The target, an anti-sigma factor antagonist from Lentzea or possibly one domain of it, has this sequence: MRMSEHVPDVPDSVTATEVDGVPVVRVTGEVDEHTVEPIRSALTAQFDRHSPAIVLDLCATTFFGSTGLSVLVESQQRAENQDVVFAVVAPQRAVLRPMAVTGVDRVVHVHQTLPDALAAVRIQLVS

The starting binder is a 65-residue minibinder: RKKLPPEAASIFEVFDKLIENGYSPETIEEALKHSEEELKDYEELKEDFDLVKKRVEEYIKRKKQ

Modelled complex:
């Protein structure tokens, strides 16, 4: 029996950092059923800390399927419930097309670059 | 006839997730309108969108009660 997992050309990873005091969760590689749980865990940790803002940086994501879309829907609703500003960074078609086809791009705030997302977050936090 | 993108198979799942998470009728309707416009050239999806619209309408009725 072959027990192979999905094997991407680029290793999947999820990291959490802070940029200008804003938590940034960065995802590299494919987002699917086999890779999504570390992403959920990283976001949950930021929500559990009650950060006033969270950025999900998908600029290095190479595939974004229905499990990724579900994470966006869940995270935006949790952000609204906790009065947290949630922003997404995704310049590439691999993420933008699935969001557009399902209308999720009308639910979450997506930005082309991390600086753009951080600027939008800062505006939201001071208003 | 155009090949349906794989993401279109997610349409029911996403709208069910929006409803499950308690998004407003206005937000769900806006997402549905945008999704329909993005896929307007896929005639074979008309029945799928009609089913999603019906499910959204049922949700709106429940919120009103």
């Amino acid at each position: 029996m072959r027990m192979s997992e999905h094997v991407p050309d680029v290793p999947d990873s999820v990291t959490a950092t802070e940029v200008d005091g804003v938590p940034v969760v960065r995802v590299t590689g494919e987002v699917d059923e086999h890779t999504v749980e570390p992403i959920r865990s990283a976001l949950t940790a930021q929500f559990d800390r009650h950060s006033p803002a969270i950025v999900l940086d998908l600029c290095a994501t190479t595939f974004f399927g229905s499990t990724g879309l579900s994470v966006l829907v869940e995270s935006q609703q949790r952000a609204e419930n906790q009065d947290v500003v949630f922003a997404v960074v995704a310049p590439q078609r691999a993420v933008l097309r699935p969001m557009a086809v399902t209308g999720v791009d009308r639910v979450v705030h997506v930005h082309q670059t991390l600086p753009d997302a951080l600027a939008a977050v800062r505006i939201q936090l001071v208003s | 006839r155009k090949k349906l993108p794989p993401e279109a198979a997610s349409i029911f799942e996403v709208f069910d997730k929006l409803i499950e998470n308690g998004y407003s009728p206005e937000t769900i309707e806006e997402a549905l309108k945008h999704s329909e416009e993005e896929l307007k050239d896929y005639e074979e999806l008309k029945e799928d969108f009609d089913l999603v619209k019906k499910r959204v309408e049922e949700y709106i009725k429940r919120k009103k009660q």

The site has two parts. One is a helical face of the target carrying Ser66, Leu69, Val73, Glu74 and Gln77. The other runs from Arg97 to Val107, with Ala100, Val101, Thr102, Gly103 and Val104 lying between charged residues. The binder's first helix spans both parts, and its second lies along the latter. All structures and binding effects here are computed rather than measured, and may be mistaken. Each step makes one or more swaps in the incumbent, the best design so far.

Step 1 puts methionine in place of the binder's Glu7, aspartate in place of Tyr23, tyrosine in place of His34 and tryptophan in place of Leu39. The predicted effect on binding is strongly negative. The original residues touch both parts of the site, with Tyr23 hydrogen bonding to the backbone of the target's Val73 and Gln77, and His34 to its Asp105. The variant has no reliable placement, and no single swap can be blamed.

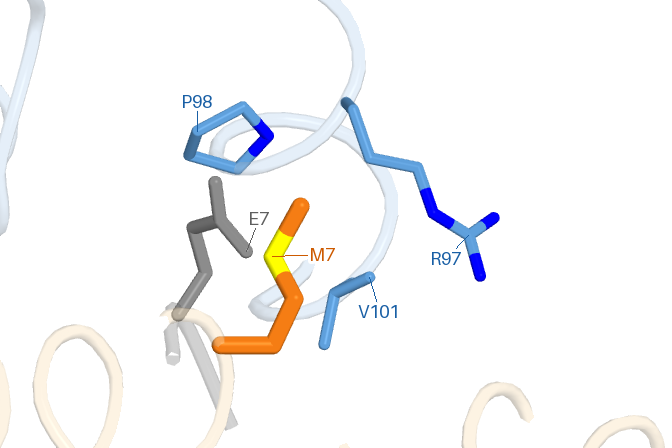
Methionine in place of Glu7 near the target's Arg97, Pro98 and Val101, with the old side chain gray, the new one orange and target residues blue. In every panel, a dashed line is a polar contact in that particular model; the text follows the consensus of the predictions, so the two can differ.

Step 2 tries proline in place of Ser35, in the second helix. Binding is likely to be far worse than the incumbent's. The serine hydrogen bonds to the backbone of the target's Val101 and rests against Thr102. Proline cannot donate that bond and tends to distort helices, either of which could explain why the variant finds no convincing position.

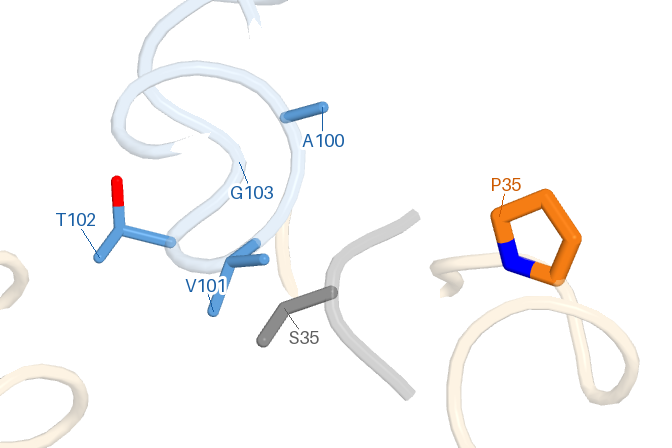
Proline in place of Ser35, laid onto the earlier design's pose beside the target's Val101 and Thr102.

Step 3 places aspartate where the second helix has His34. With this swap, binding would probably be compromised. Histidine lies against the target's Ala100 and Arg106 and hydrogen bonds to Asp105. Aspartate gains a salt bridge to Arg106 but brings a negative charge close to Asp105, and the binder's Val14 loses touch with the target's Val104. Repulsion and lost packing seem to outweigh the new ion pair.

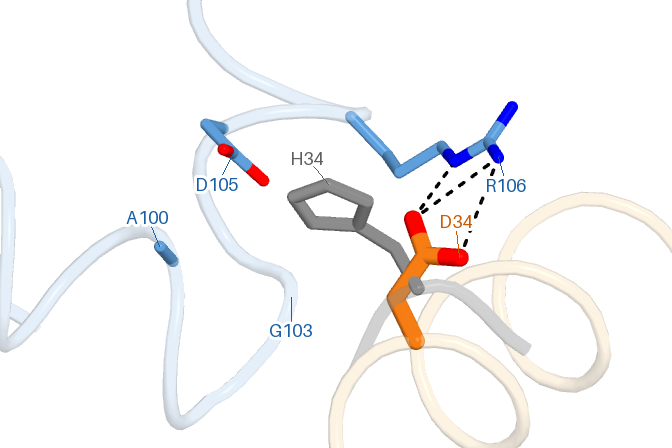
Aspartate in place of His34, with the target's Ala100, Asp105 and Arg106.

Step 4 puts threonine in place of Glu38, a turn further along. The predicted effect is positive, and the variant becomes the incumbent. Both residues pack against the target's Ala100 and Val101, but threonine trades a salt bridge with Arg97 for a hydrogen bond to the backbone of Ala100. A short side chain anchored to backbone may be worth more here than a flexible, exposed ion pair.

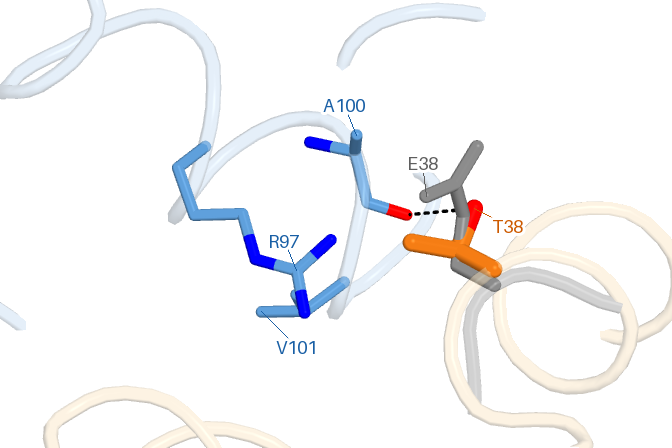
Threonine in place of Glu38, with the target's Arg97, Ala100 and Val101.

Step 5 tries valine in place of the neighbouring Leu39. Binding is likely better than the incumbent's, so valine joins Thr38. Leucine presses against the target's Val101, whereas valine only grazes it. The smaller residue may let the helix settle more comfortably, though the contacts alone do not explain the gain.

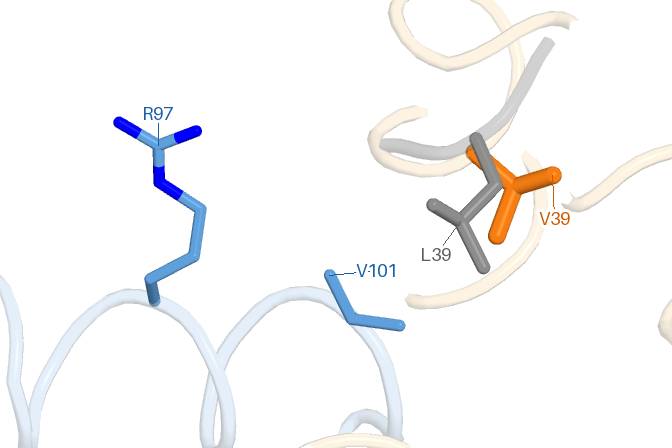
Valine in place of Leu39, with the target's Arg97 and Val101.

Step 6 puts aspartate in place of Ser10, in the first helix. Binding would probably be unaffected, and the incumbent stays. Serine brushes the target's Ser66 and Thr102, and aspartate brushes only Ser66. In this setting neither forms a substantial interaction.

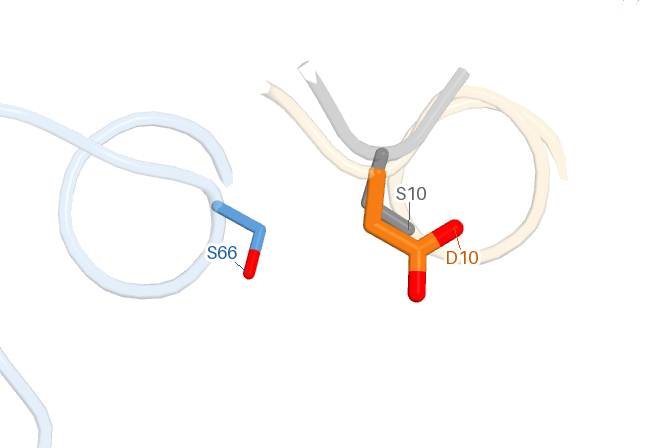
Aspartate in place of Ser10, with the target's Ser66.

Step 7 combines valine in place of Ala8, tyrosine in place of Phe15, methionine in place of Leu18 and phenylalanine in place of Tyr23. The predicted effect is strongly negative. Val8 hardly reaches the target's Val101, while Tyr15 adds a hydrogen bond to the backbone of Thr102. Met18 keeps the target's Val73 but loses Val107, and Phe23 keeps the tyrosine's packing without its backbone hydrogen bonds. The binder's Glu30 also leaves the target's Arg106. These losses may add up, but their shares cannot be separated.

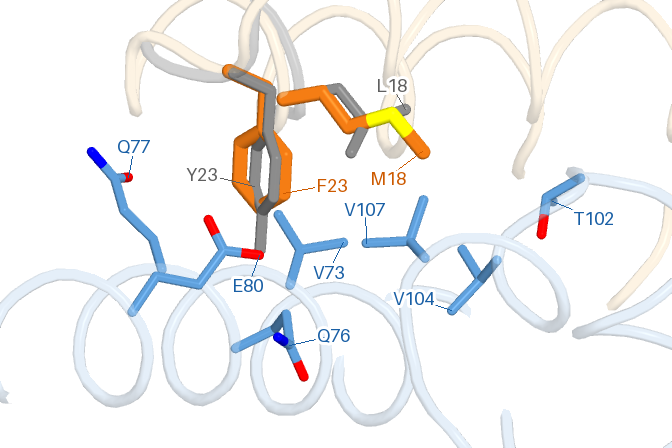
Phenylalanine in place of Tyr23 and methionine in place of Leu18, with the target's Val73, Gln76, Gln77 and Val107.

Step 8 brings glutamine in place of Lys17, tryptophan in place of Ser35, isoleucine in place of Thr38 and tryptophan in place of Tyr42. Binding is likely far worse than the incumbent's. The original residues supply a salt bridge to the target's Glu74 and hydrogen bonds to Val101, Ala100 and Arg97, respectively. The variant cannot be placed with confidence. Crowding by Trp35 is a plausible cause, though only one of several.

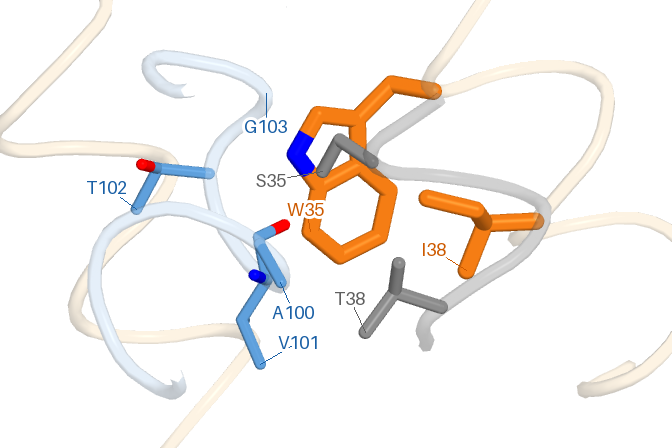
Tryptophan in place of Ser35 and isoleucine in place of Thr38, with the target's Ala100, Val101, Thr102 and Gly103.

Step 9 puts glycine in place of Tyr42, in the loop after the second helix. Binding would probably be weakened. Tyrosine lies against the target's Arg97 and hydrogen bonds to it, while glycine makes no lasting contact. The binder's Glu7 picks up a salt bridge to Arg97, and its Glu13 packs against the target's Ser66. These gains apparently fail to offset the missing ring or a more flexible loop.

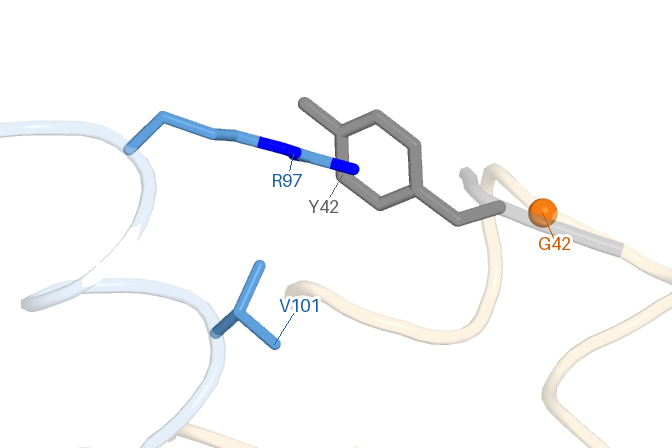
Glycine in place of Tyr42, with the target's Arg97 and Val101.

Step 10 combines leucine in place of Val14, glutamate in place of Lys17, leucine in place of Ala31 and isoleucine in place of Leu45. The predicted effect is strongly negative, and no dependable binding arrangement emerges. Val14 fits among the target's Leu69, Thr102 and Val104, and Ala31 sits against Gly103, so larger residues may crowd both spots. Glu17 would also face the like charge of the target's Glu74. Leu45 has only a faint contact with the target's Val101 to lose.

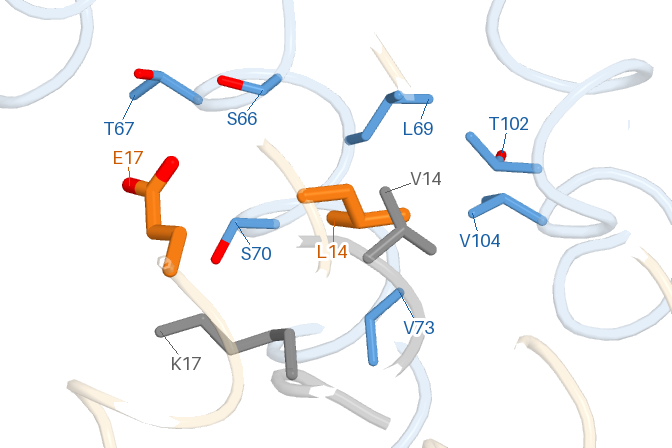
Leucine in place of Val14 and glutamate in place of Lys17, with the target's Leu69, Ser70, Val73, Thr102 and Val104.

Step 11 tries serine in place of Glu7, in the first helix. Binding is likely about equal to the incumbent's, which is retained. At this stage neither residue has a persistent contact with the target, so little is at stake.

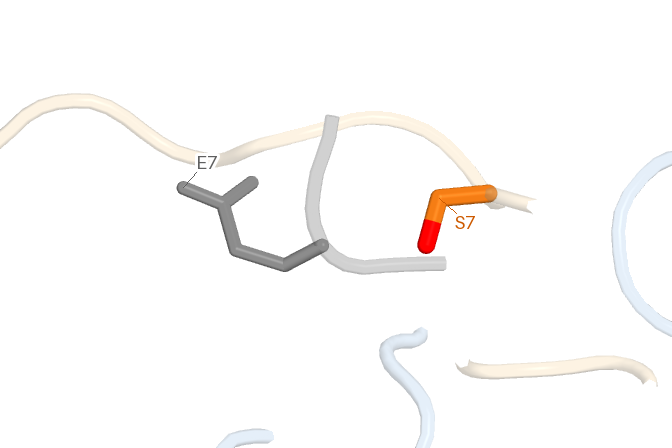
Serine in place of Glu7, with the old binder laid onto the new pose and no target residue close enough to draw.

Step 12 puts leucine in place of Asn21, at the end of the first helix. Binding would probably be improved, and the swap is kept. Asparagine rests only against the target's Gln77. Leucine packs against Val73 and Glu74, and its backbone hydrogen bonds to Gln77. The binder's Glu7 also gains a salt bridge to the target's Arg97. Covering more of the nonpolar surface around Val73 is a reasonable explanation for the gain.

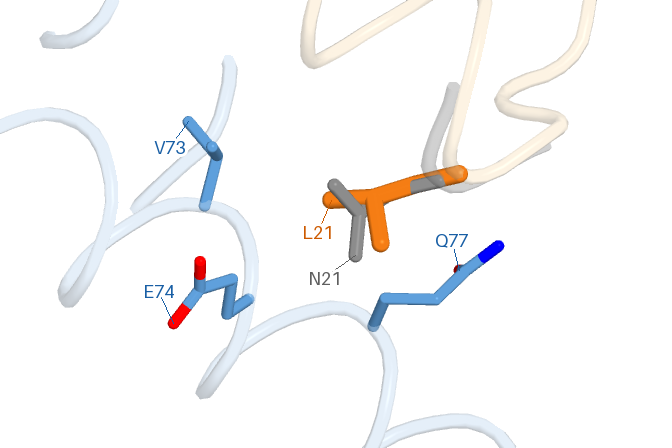
Leucine in place of Asn21, with the target's Val73, Glu74 and Gln77.

Step 13 tries serine in place of Glu30, in the second helix. The predicted effect is neutral, and glutamate stays. It packs against the target's Arg106 and forms a salt bridge there, while serine scarcely reaches the arginine. This ion pair seems to contribute little, perhaps because water competes for both charges.

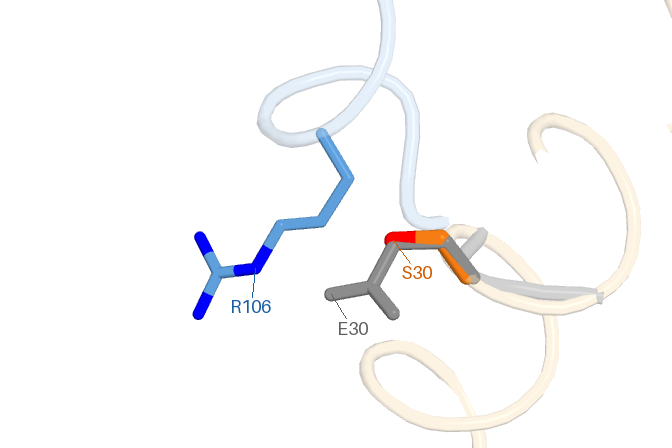
Serine in place of Glu30, with the target's Arg106.

Step 14 puts leucine in place of Glu57, in the third helix. Binding likely matches the incumbent's, and the swap is dropped. Neither side chain engages the target, so the added nonpolar surface has nothing there to cover.

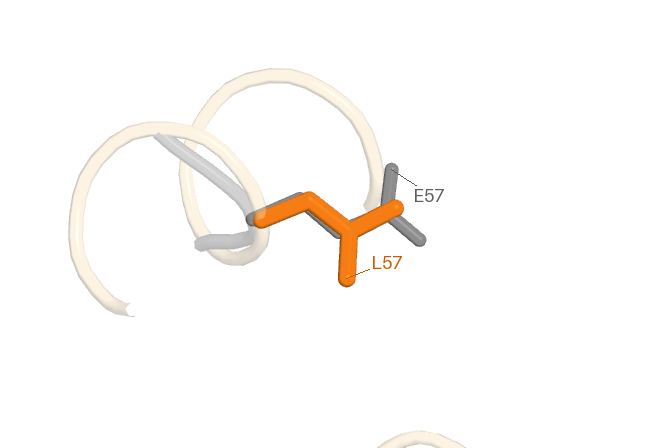
Leucine in place of Glu57, with no target residue close enough to draw.

Step 15 combines aspartate in place of Glu13, asparagine in place of Phe15, tyrosine in place of Gly22 and isoleucine in place of Glu30. Binding would probably be severely compromised. Asp13 preserves a hydrogen bond to the target's Ser66, Tyr22 skims Gln77 as glycine does, and Ile30 touches Arg106 without a salt bridge. Asn15 gives up the ring's packing against the target's Thr102, and the binder's Leu18 loses Val107. Since step 13 shows the salt bridge to be dispensable, the lost packing is the stronger suspect.

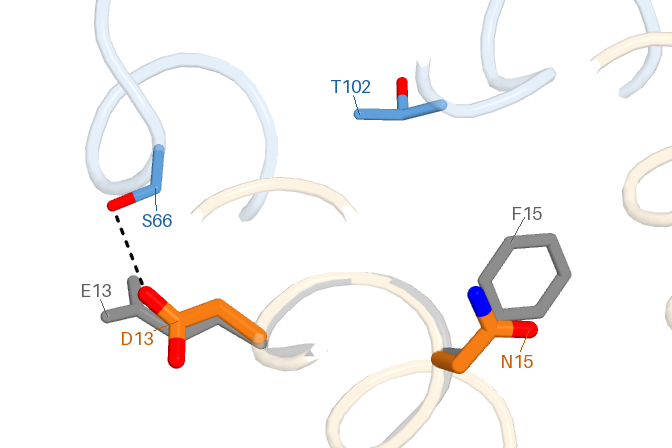
Aspartate in place of Glu13 and asparagine in place of Phe15, with the target's Ser66 and Thr102.

Step 16 brings glycine in place of both Glu13 and Glu30, glutamine in place of Phe15 and valine in place of Ala31. The predicted effect is strongly negative. Val31 still meets the target's Gly103, but Gly13 loses Ser66, Gln15 loses Thr102 and Gly30 almost loses Arg106. The glycines may also loosen their helices. As in steps 7 and 15, Phe15 is replaced and the binder's Leu18 parts from the target's Val107. This suggests that the ring supports nearby packing, although no step tests it alone.

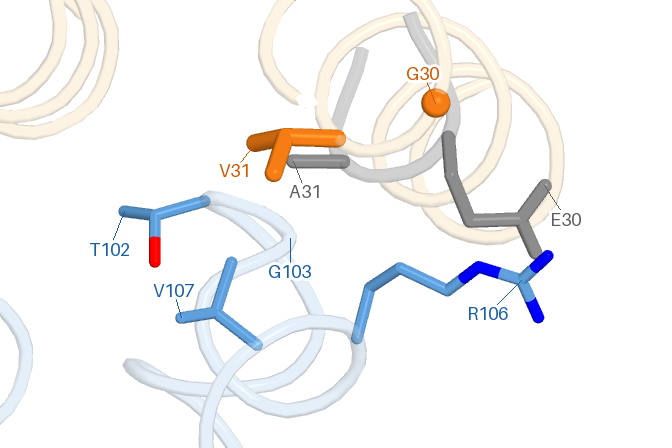
Valine in place of Ala31 and glycine in place of Glu30, with the target's Thr102, Gly103, Arg106 and Val107.

Step 17 tries glutamine in place of Lys3, in the binder's opening loop. Binding is likely level with the incumbent's, so lysine remains. Neither residue holds a contact with the target, and the charge appears unimportant here.

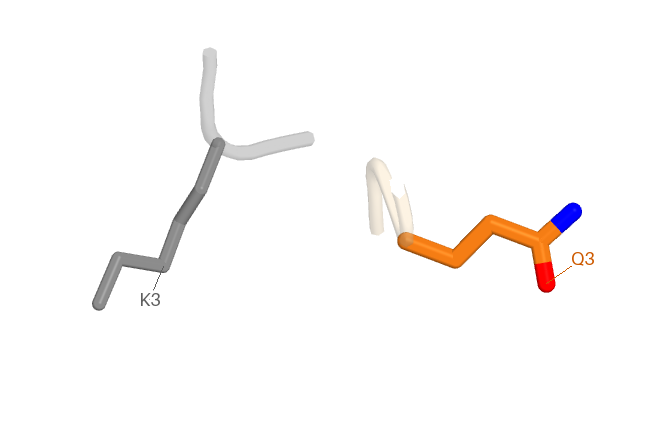
Glutamine in place of Lys3, with the old binder laid onto the new pose and no target residue close enough to draw.

Step 18 combines histidine in place of Ala9, aspartate in place of Ser10, methionine in place of Tyr23 and aspartate in place of Tyr42. Binding would probably be improved, and all four swaps are kept. His9 just reaches the target's Ser66, while Asp10 now hydrogen bonds to that residue's backbone and packs against it and Leu69. Met23 retains only packing with the target's Gln77, and Asp42 lets go of Arg97. Elsewhere, the binder's Lys17 gains packing with the target's Glu74 and its Thr27 with Val107, while its Glu13 loses the hydrogen bond to Ser66.

No single swap can take the credit. Asp10 is neutral alone in step 6, so its value may depend on its surroundings. Both tyrosines prove replaceable in this combination, which cautions against reading their earlier hydrogen bonds as essential.

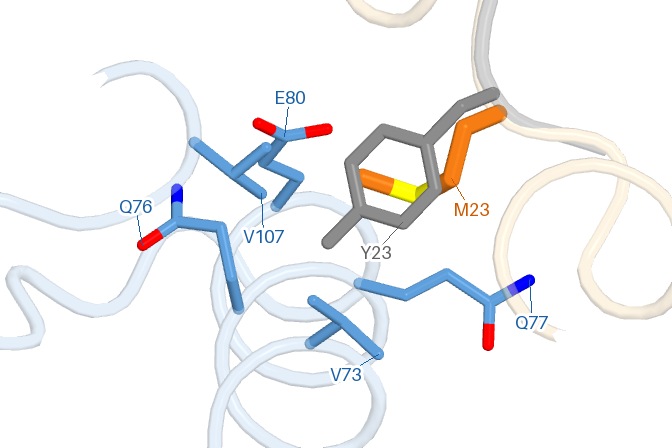
Methionine in place of Tyr23, with the target's Val73, Gln76, Gln77 and Val107.

Step 19 puts lysine in place of Leu45, in the third helix. The predicted effect is strongly negative, and the incumbent stands. Leucine lightly touches the target's Arg97 and Val101, and lysine only Arg97. The binder's Glu13 regains its hydrogen bond to the target's Ser66, but its Glu7, Asp10 and Leu21 lose their polar links to Arg97, Ser66 and Gln77. Such scattered changes suggest that the binder shifts, perhaps because lysine disturbs its own packing or is repelled by the arginine.

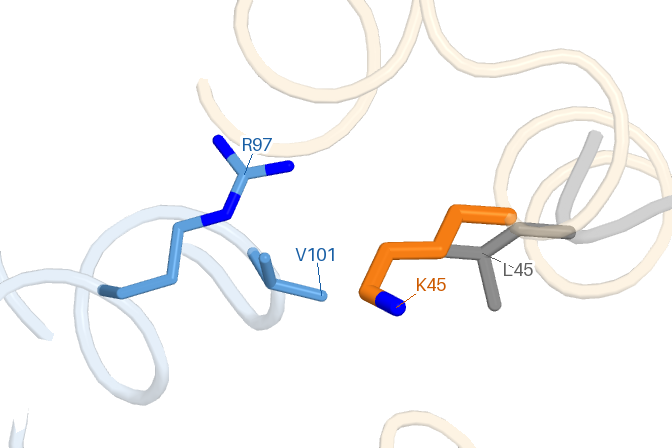
Lysine in place of Leu45, with the target's Arg97 and Val101.

The best design is the one from step 18, carrying His9, Asp10, Leu21, Met23, Thr38, Val39 and Asp42. It has a confidently modelled interface and is predicted to bind far better than the starting design. Its sequence is: RKKLPPEAHDIFEVFDKLIELGMSPETIEEALKHSEETVKDDEELKEDFDLVKKRVEEYIKRKKQ

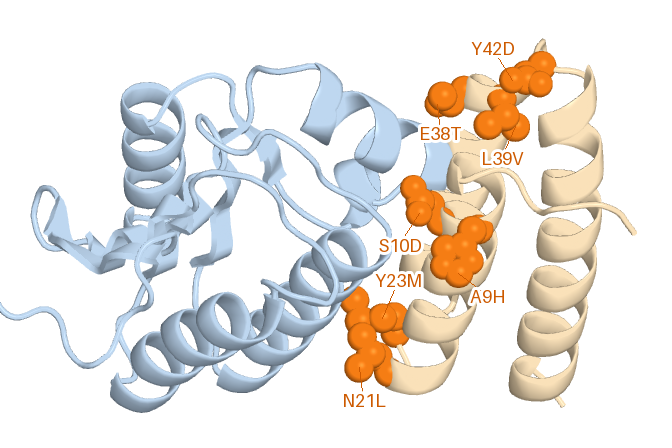
The final complex, with the target pale blue, the binder pale orange and side chains that differ from the start as orange spheres.

For this target, the predictions favor a nonpolar first-helix face bordered by well-placed polar groups. The binder's Val14, Phe15, Leu18 and Leu21 together cover the target's Leu69, Val73, Thr102, Val104 and Val107, though only Leu21 is supported by a single swap. At the border, the binder's Lys17 pairs with the target's Glu74, and its Asp10 reaches the backbone of Ser66.

Along the second helix, the predictions favor compact side chains: Ala31 against the target's Gly103, Ser35 and Thr38 hydrogen bonding to the backbone of Val101 and Ala100, and Val39 beside Val101. Position 34 suits a hydrogen-bonding partner for the target's Asp105, such as histidine, and position 45 is best left as leucine. Binder positions 3, 7, 30 and 57 tolerate the single swaps tried, and the salt bridges from positions 30 and 38 appear expendable.

The swaps to avoid are proline at binder position 35, a negative charge at 34, glycine at 42 and lysine at 45. On weaker evidence from combined swaps, the predictions also discourage replacing Phe15, removing the positive charge at 17, and adding bulk at 14, 31 or 35, where the binder lies close against the target.